# Side-chain replacements in a minibinder for a Corynebacterium protein

The target is a carboxymuconolactone decarboxylase-like domain-containing protein from Corynebacterium.

Target sequence: MTPRHVPKEIIEMFYPPMQFLRDNTDPDHAHLVCVRATAVNGCPVCTAIHRRNAREHGWSEDYILKVEQWTRHAREFSETEALVLELADALTELEDTPESLSEDLWERATEAFGEEYVRALIVGAVGVNSYNRLGIAFQQDPKKVLRVTEFDLVPAEER

Starting binder: GITLEQLRPVMRKFGLPEFEELADQLEQARKDGDPEEAARLERELRQFLSFFAPVLFFIFADDD

Backbone model:
Amino acid sequence: MTPRHVPKEIIEMFYPPMQFLRDNTDPDHAHLVCVRATAVNGCPVCTAIHRRNAREHGWSEDYILKVEQWTRHAREFSETEALVLELADALTELEDTPESLSEDLWERATEAFGEEYVRALIVGAVGVNSYNRLGIAFQQDPKKVLRVTEFDLVPAEER
Amino acid sequence: GITLEQLRPVMRKFGLPEFEELADQLEQARKDGDPEEAARLERELRQFLSFFAPVLFFIFADDD
Repeated sequence: MTPRHVPKEIIEMFYPPMQFLRDNTDPDHAHLVCVRATAVNGCPVCTAIHRRNAREHGWSEDYILKVEQWTRHAREFSETEALVLELADALTELEDTPESLSEDLWERATEAFGEEYVRALIVGAVGVNSYNRLGIAFQQDPKKVLRVTEFDLVPAEER
Repeated sequence: GITLEQLRPVMRKFGLPEFEELADQLEQARKDGDPEEAARLERELRQFLSFFAPVLFFIFADDD
């Protein structure tokens, strides 16, 4: 495996969609979008990140695996959870047709959450998909990403 | 791992005052000797940072 260099300024351009998702949606829904889209795209570095994030949020390993393969476990999700996962799939597995995000899904989601909330979910799905593409294109090491992004929040003076 | 001192200028560049506020509160809780409040603030900071992990990886791993 050969990691490929990417200037940080390029990566920084994709940060605002993730902030928008965090600031405007329920954390459970934000993790559903990130975990599911990443599993569909098969980004190893992003999978490592989003599984760790979900664990730190309080999800069990079993629940994380169910979210990743949610269509095999559809009966185990509430109606609102399923809508979020359907939106993530619609924005991740684009069809060769303008109907990829169907009128039926749009109407059901906006009835459940309102248009502002649905816009935030959609923007978040686009954001995580962008990072999935970057992780795949630049071939980053999943073990390195977990090590580098392990936050050491203890001040130096306390060591 | 990525330290608070490394994170502050990055999060400041992103215009995220909530991070600076939480980091200041954590440092104050530690100075006050309040380990329960410090632990609570650490969890809050980790949750805040979780959505930025992809960009933080590229920022701190891009020292070629």

All structures and effects here are computed rather than measured, with each effect resting on how a model rates the interface it predicts.

## Round 1

What does R30F, in the binder's second helix, do to the interaction?

The modelled interaction gets much stronger, and this design becomes the parent sequence. The ring gives up arginine's hydrogen bond to the backbone of target L153 but still lies against P155 and E158. Binder L4, E5 and L26 gain contacts with target P155, A156 and L153, respectively, suggesting that a nonpolar ring helps this stretch settle against the binder.

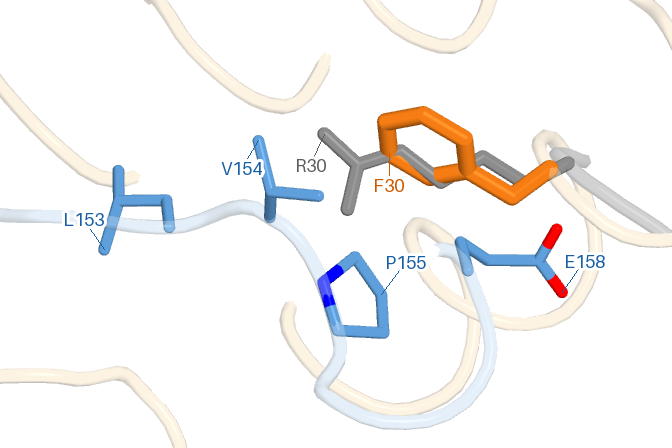
R30F beside target L153, V154, P155 and E158, with the old side chain gray, the new one orange and the target blue. Dashes in these pictures mark polar contacts in a single prediction; only those that persist from model to model count as bonds in the text.

## Round 2

How do E18N and L26W in helix 2 fare together with L49I in helix 3?

Predicted binding is much weaker, so the parent sequence stays. N18 loses the salt bridge to target R22, while I49 still touches target F151. The bulky W26 reaches beyond target L153 to V154 and P155, but binder L4 loses its hold on D152 and P155, possibly through crowding.

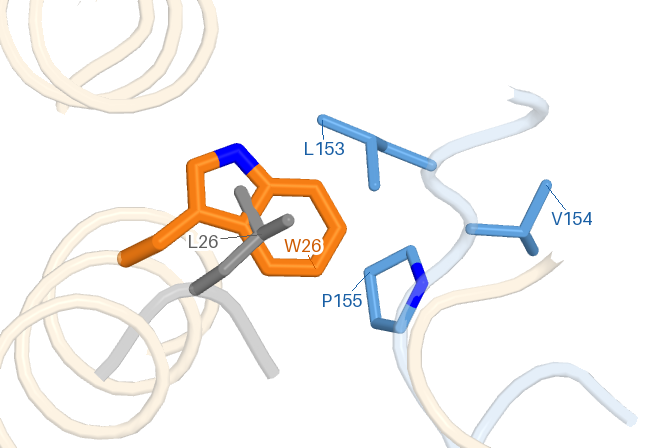
L26W with target L153, V154 and P155.

## Round 3

What follows from R46H in helix 3?

It is predicted to weaken binding and is dropped. Arginine lies against target L153 and hydrogen-bonds to the F151 backbone. Histidine touches F151 and bonds to target E56 instead, probably lacking the reach for the original contacts.

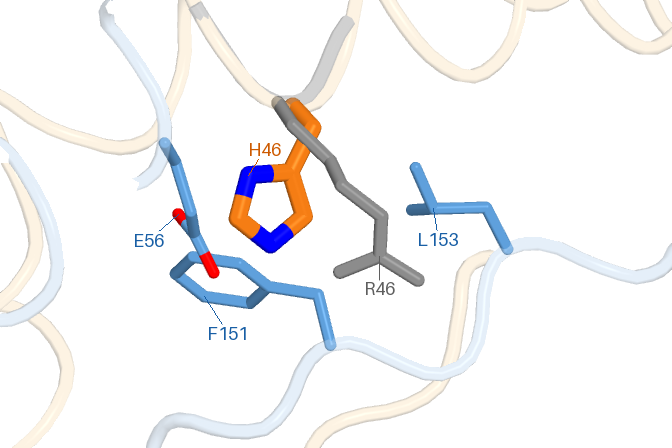
R46H with target E56, F151 and L153.

## Round 4

What happens with L7A and K13R in helix 1, plus F51G in helix 3?

The result is expected to be a much weaker binder and is set aside. R13 keeps the salt bridge to target E12, but A7 no longer reaches target F151. G51 trades a ring resting on target R22, A30, H31 and C34 for backbone hydrogen bonds to Y15 and R22. Lost nonpolar surface is a plausible cause.

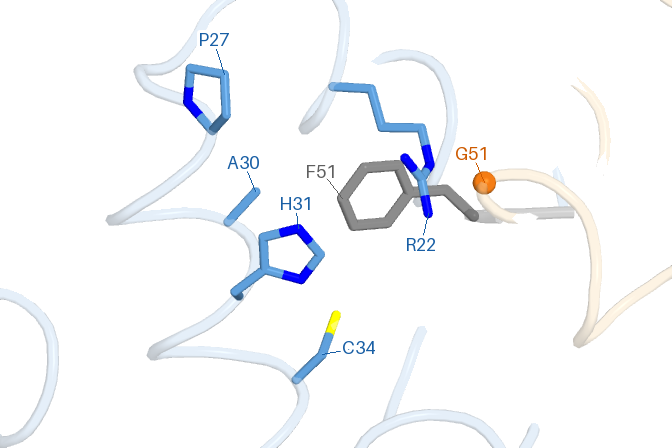
F51G with target R22, A30, H31 and C34.

## Round 5

And if K13R comes with A53T and P54T in helix 3?

Predicted binding is stronger, and all three enter the parent sequence. R13 again pairs with target E12, and T54 retains proline's contacts with target I49 and Y131. Where alanine touches only target T149, T53 adds I49, R52 and a hydrogen bond to N53. Threonine's methyl and hydroxyl may suit this mixed surface, though no replacement is tested separately.

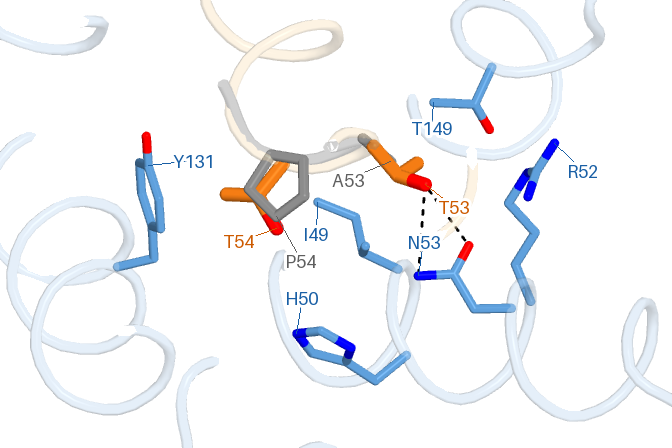
A53T and P54T with target I49, R52, N53, Y131 and T149.

## Round 6

How does helix 3 respond to F51G, T53D and F57Y?

The modelled interaction gets much weaker, and none is kept. G51 leaves target L21 and A30 and only grazes R22. D53 loses threonine's hydrogen bond and brings a negative charge near target E56. Y57 retains target I49 and V145 but loses V45, K144, V148 and T149. Lost packing and repulsion could both contribute.

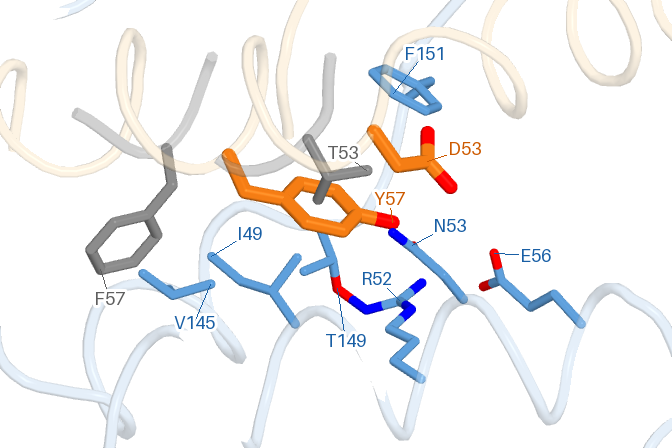
F57Y and T53D with target I49, N53, E56, V145 and T149.

## Round 7

What comes of K31Y in helix 2 with E42N and F58L in helix 3?

The set is predicted to be damaging and is discarded. Position 31 has little contact either way, and the shorter N42 nearly loses target L153. L58 keeps target I11 and Q140 and gains Y131 but leaves V6 and L134, perhaps filling this site less well than a ring.

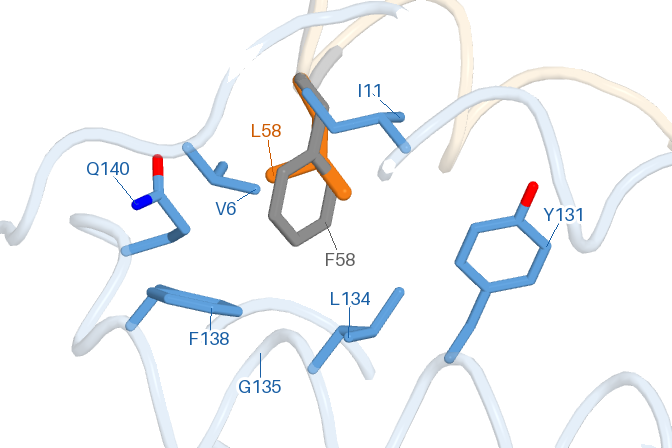
F58L with target V6, I11, Y131, L134 and Q140.

## Round 8

What is the effect of L4I, F30V and L49W, one in each helix?

Together they are predicted to weaken binding greatly, leaving the parent sequence unchanged. I4 keeps target L153 but loses P155 and a backbone hydrogen bond to D152. The small V30 also loses P155 and scarcely reaches E158, while W49 still meets F151. The grip around target P155 appears to loosen.

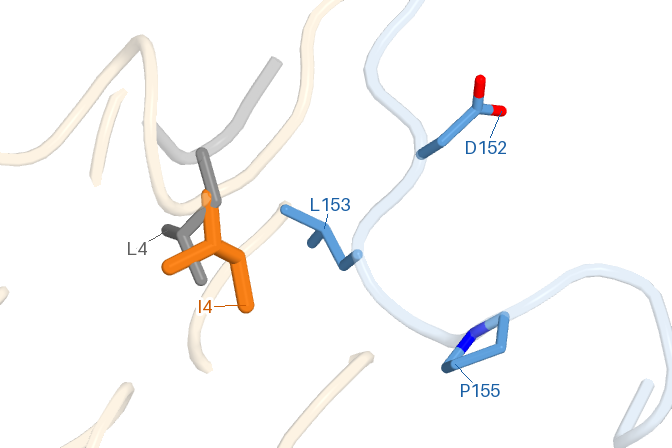
L4I with target D152, L153 and P155.

## Round 9

How does a charge reversal, R13E, play out alongside L49H?

Predicted binding is much weaker, and neither is retained. E13 pairs with target K8 but now faces a like charge in its former partner, E12. H49 still touches target F151, although a polar ring probably suits that hydrophobic neighbor less than leucine does.

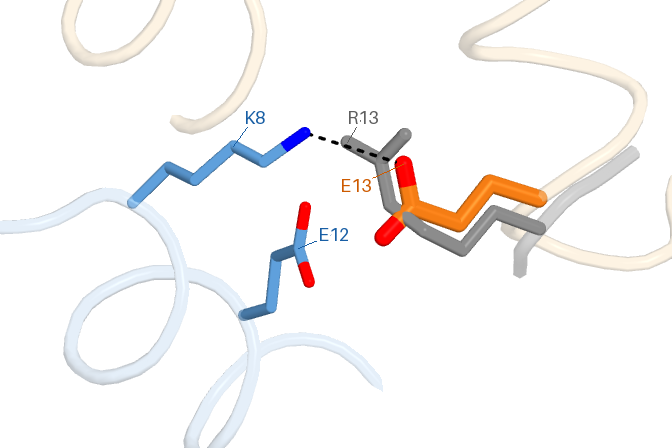
R13E with target K8 and E12.

## Round 10

Where do E18R, F30Y and F51N leave the design?

It is expected to be a weaker binder, so the parent sequence stands. R18 cannot form glutamate's salt bridge to target R22, and the polar N51 keeps R22 but loses L21 and A30. Y30 preserves the contacts with target P155 and E158, which points toward the other two replacements.

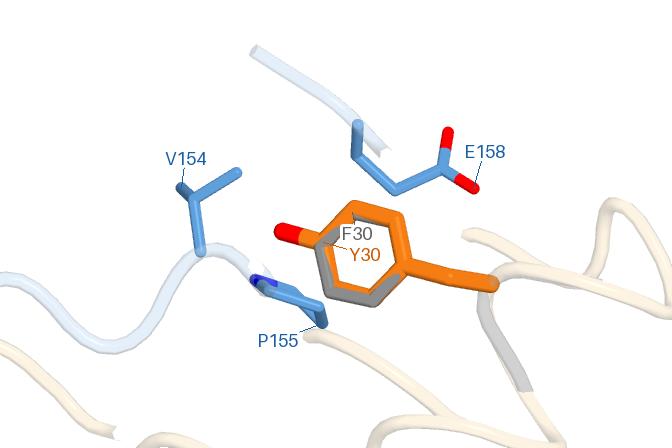
F30Y with target V154, P155 and E158, the old binder overlaid on the new pose.

## Round 11

What if F30Y is paired with L7V?

The pair is predicted to strengthen binding, giving a new parent sequence. Y30 adds target V154 to P155 and E158, and binder I2 regains a backbone hydrogen bond to target V148. V7 loses target F151, so that contact seems dispensable, and its loss alone is unlikely to explain round 4. The broader ring contact may help, but the credit cannot be divided.

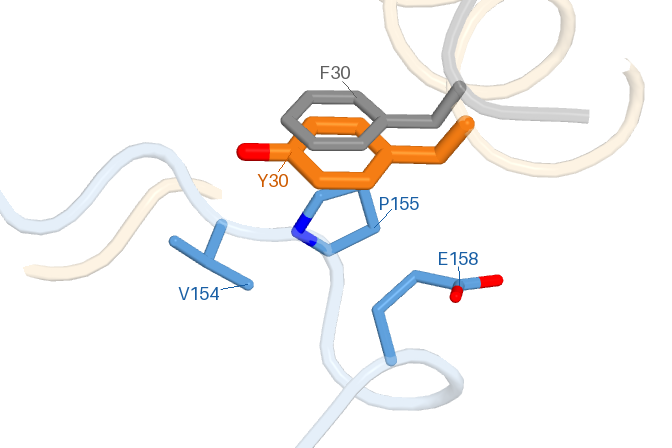
F30Y with target V154, P155 and E158.

## Round 12

What does E42Y do on its own?

It is predicted to be highly damaging and is dropped. Glutamate simply rests on target L153, whereas tyrosine adds V154 and hydrogen bonds to the F151 and L153 backbones. Binder L26 loses target L153, hinting at displacement, but the contacts do not explain so large a decline.

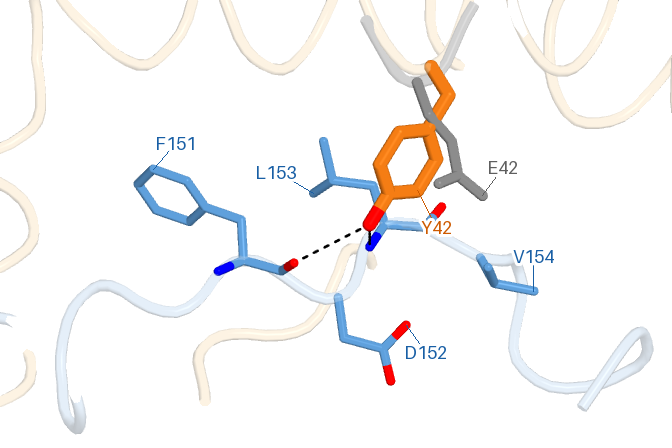
E42Y with target F151, L153 and V154.

## Round 13

How does F57Y behave alone?

It is predicted to be tolerated, with essentially no change, and F57 stays. Tyrosine preserves the packing against target V45, I49, K144, V145, V148 and T149, and its new hydrogen bond to the D141 backbone brings no evident gain. Round 6's decline therefore probably involves the accompanying replacements.

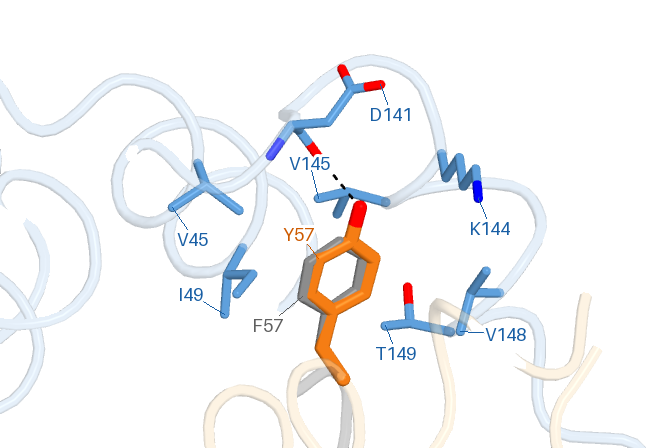
F57Y with target V45, I49, D141, V145 and V148.

## Round 14

What about I59L, late in helix 3?

Predicted binding is about the same, and the parent sequence keeps I59. The contact shifts from target E12 to K8, suggesting that either hydrophobic shape can lie along these long side chains.

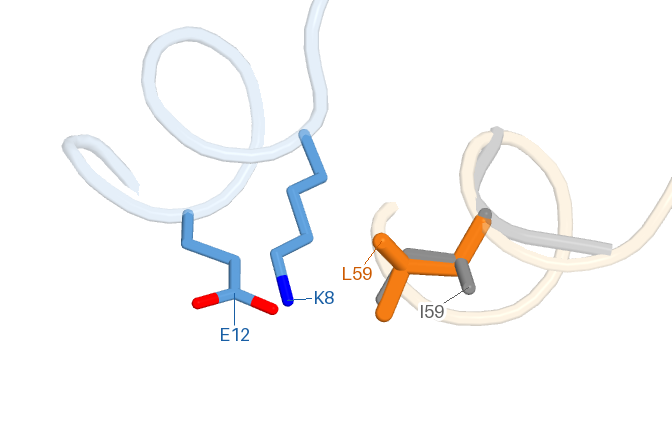
I59L with target K8 and E12.

## Round 15

How do L45E and F48L, both in helix 3, affect the interface?

The modelled interaction gets weaker, so both are abandoned. The charged E45 all but loses leucine's contact with target L153, a poor partner for a carboxylate. L48 still meets target R22, though perhaps less favorably than a flat ring.

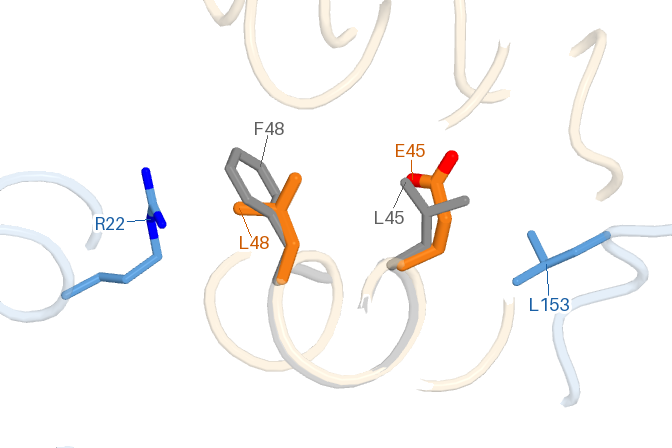
F48L and L45E with target R22 and L153.

## Round 16

What results from F14I in helix 1 with F57N?

Predicted binding is much weaker, and the pair is not adopted. The model cannot place this binder reliably, so its contacts are uncertain. Both rings may be missed: F14 normally rests on target E12 and Y15, and F57 occupies the largely nonpolar site around target I49 and V145.

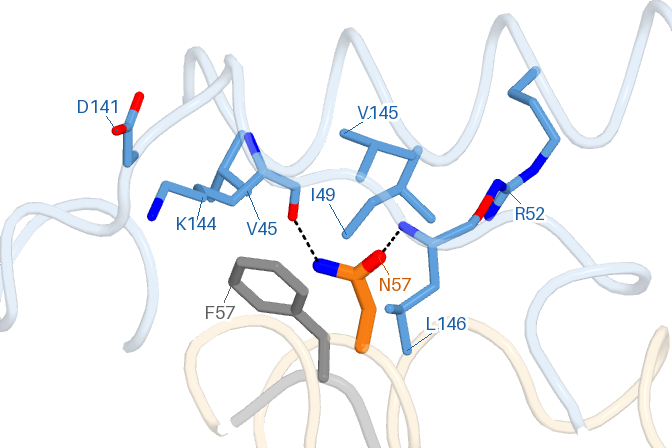
F57N with target V45, I49, K144 and V145.

## Round 17

What do two tryptophans, F14W and R46W, bring?

They are predicted to weaken binding, and the parent sequence remains. W14 keeps its contacts and adds a hydrogen bond to target E12. W46 spreads over target R52, E56, E150 and F151 but, like histidine, loses L153 and the F151 backbone bond. Binder F57 also loses target V45 and I49, so the bulk may disturb neighboring packing.

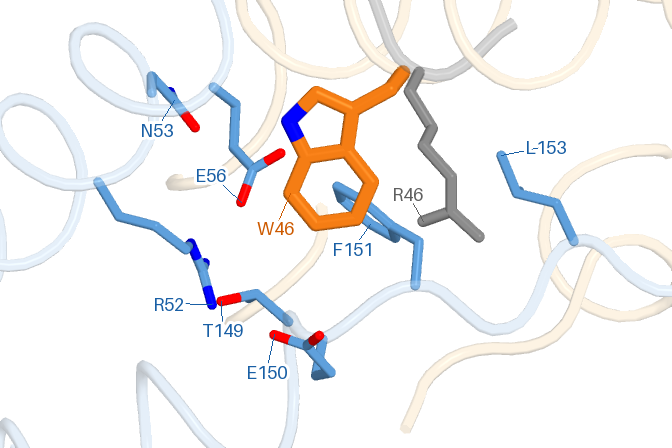
R46W with target R52, E56, E150, F151 and L153.

## Round 18

How does R13S combine with L45F?

This design is expected to be a much weaker binder and is set aside. S13 loses the salt bridge to target E12, while F45 still touches target L153. As in round 9, the missing positive charge may matter, although the larger ring could also fit poorly.

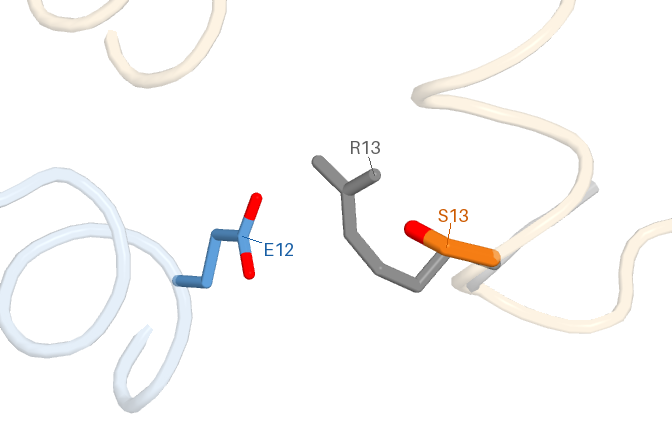
R13S with target E12.

## Round 19

What happens with T3P near the binder's N-terminus, F14L, and A61G in helix 3?

The modelled interaction gets much weaker, and none is carried forward. L14 keeps phenylalanine's contacts with target E12 and Y15, and positions 3 and 61 only brush the target either way. The contacts offer little explanation, though proline and glycine could alter backbone preferences.

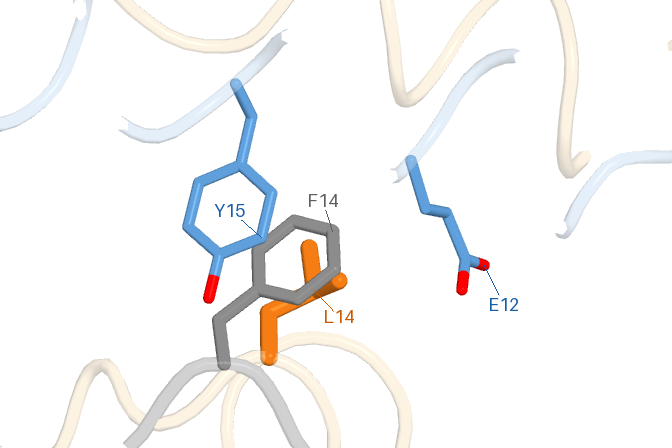
F14L with target E12 and Y15.

## What the predictions favor

The best design comes from round 11 and carries L7V, K13R, R30Y, A53T and P54T. Its interface is confidently modelled, and its predicted binding is much stronger than at the start.

Final binder: GITLEQVRPVMRRFGLPEFEELADQLEQAYKDGDPEEAARLERELRQFLSFFTTVLFFIFADDD

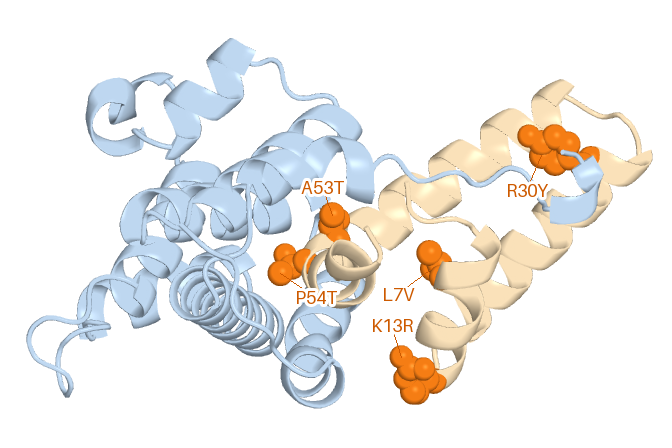
The final complex, with the target pale blue, the binder pale orange and side chains that differ from the start shown as orange spheres.

Along target F151 to E158, the predictions favor an aromatic ring at binder position 30, the clearest single gain. The best design supports it with backbone hydrogen bonds from I2 and L4, leucines at 4, 26, 45 and 49, and the long reach of R46.

Elsewhere, they favor phenylalanine at binder positions 14, 48, 51 and 58, either phenylalanine or tyrosine at 57, and isoleucine or leucine at 59. Threonines at 53 and 54 suit the surface around target I49. A positive side chain at binder position 13 complements target E12, and a negative one at 18 complements target R22. Most of these preferences come from combined replacements and remain tentative.

The predictions argue against shrinking those rings, placing acids near target E12 or E56, and adding bulk around target F151 and L153. Extra contacts are no guarantee: E42Y gains hydrogen bonds, yet its predicted binding is much weaker.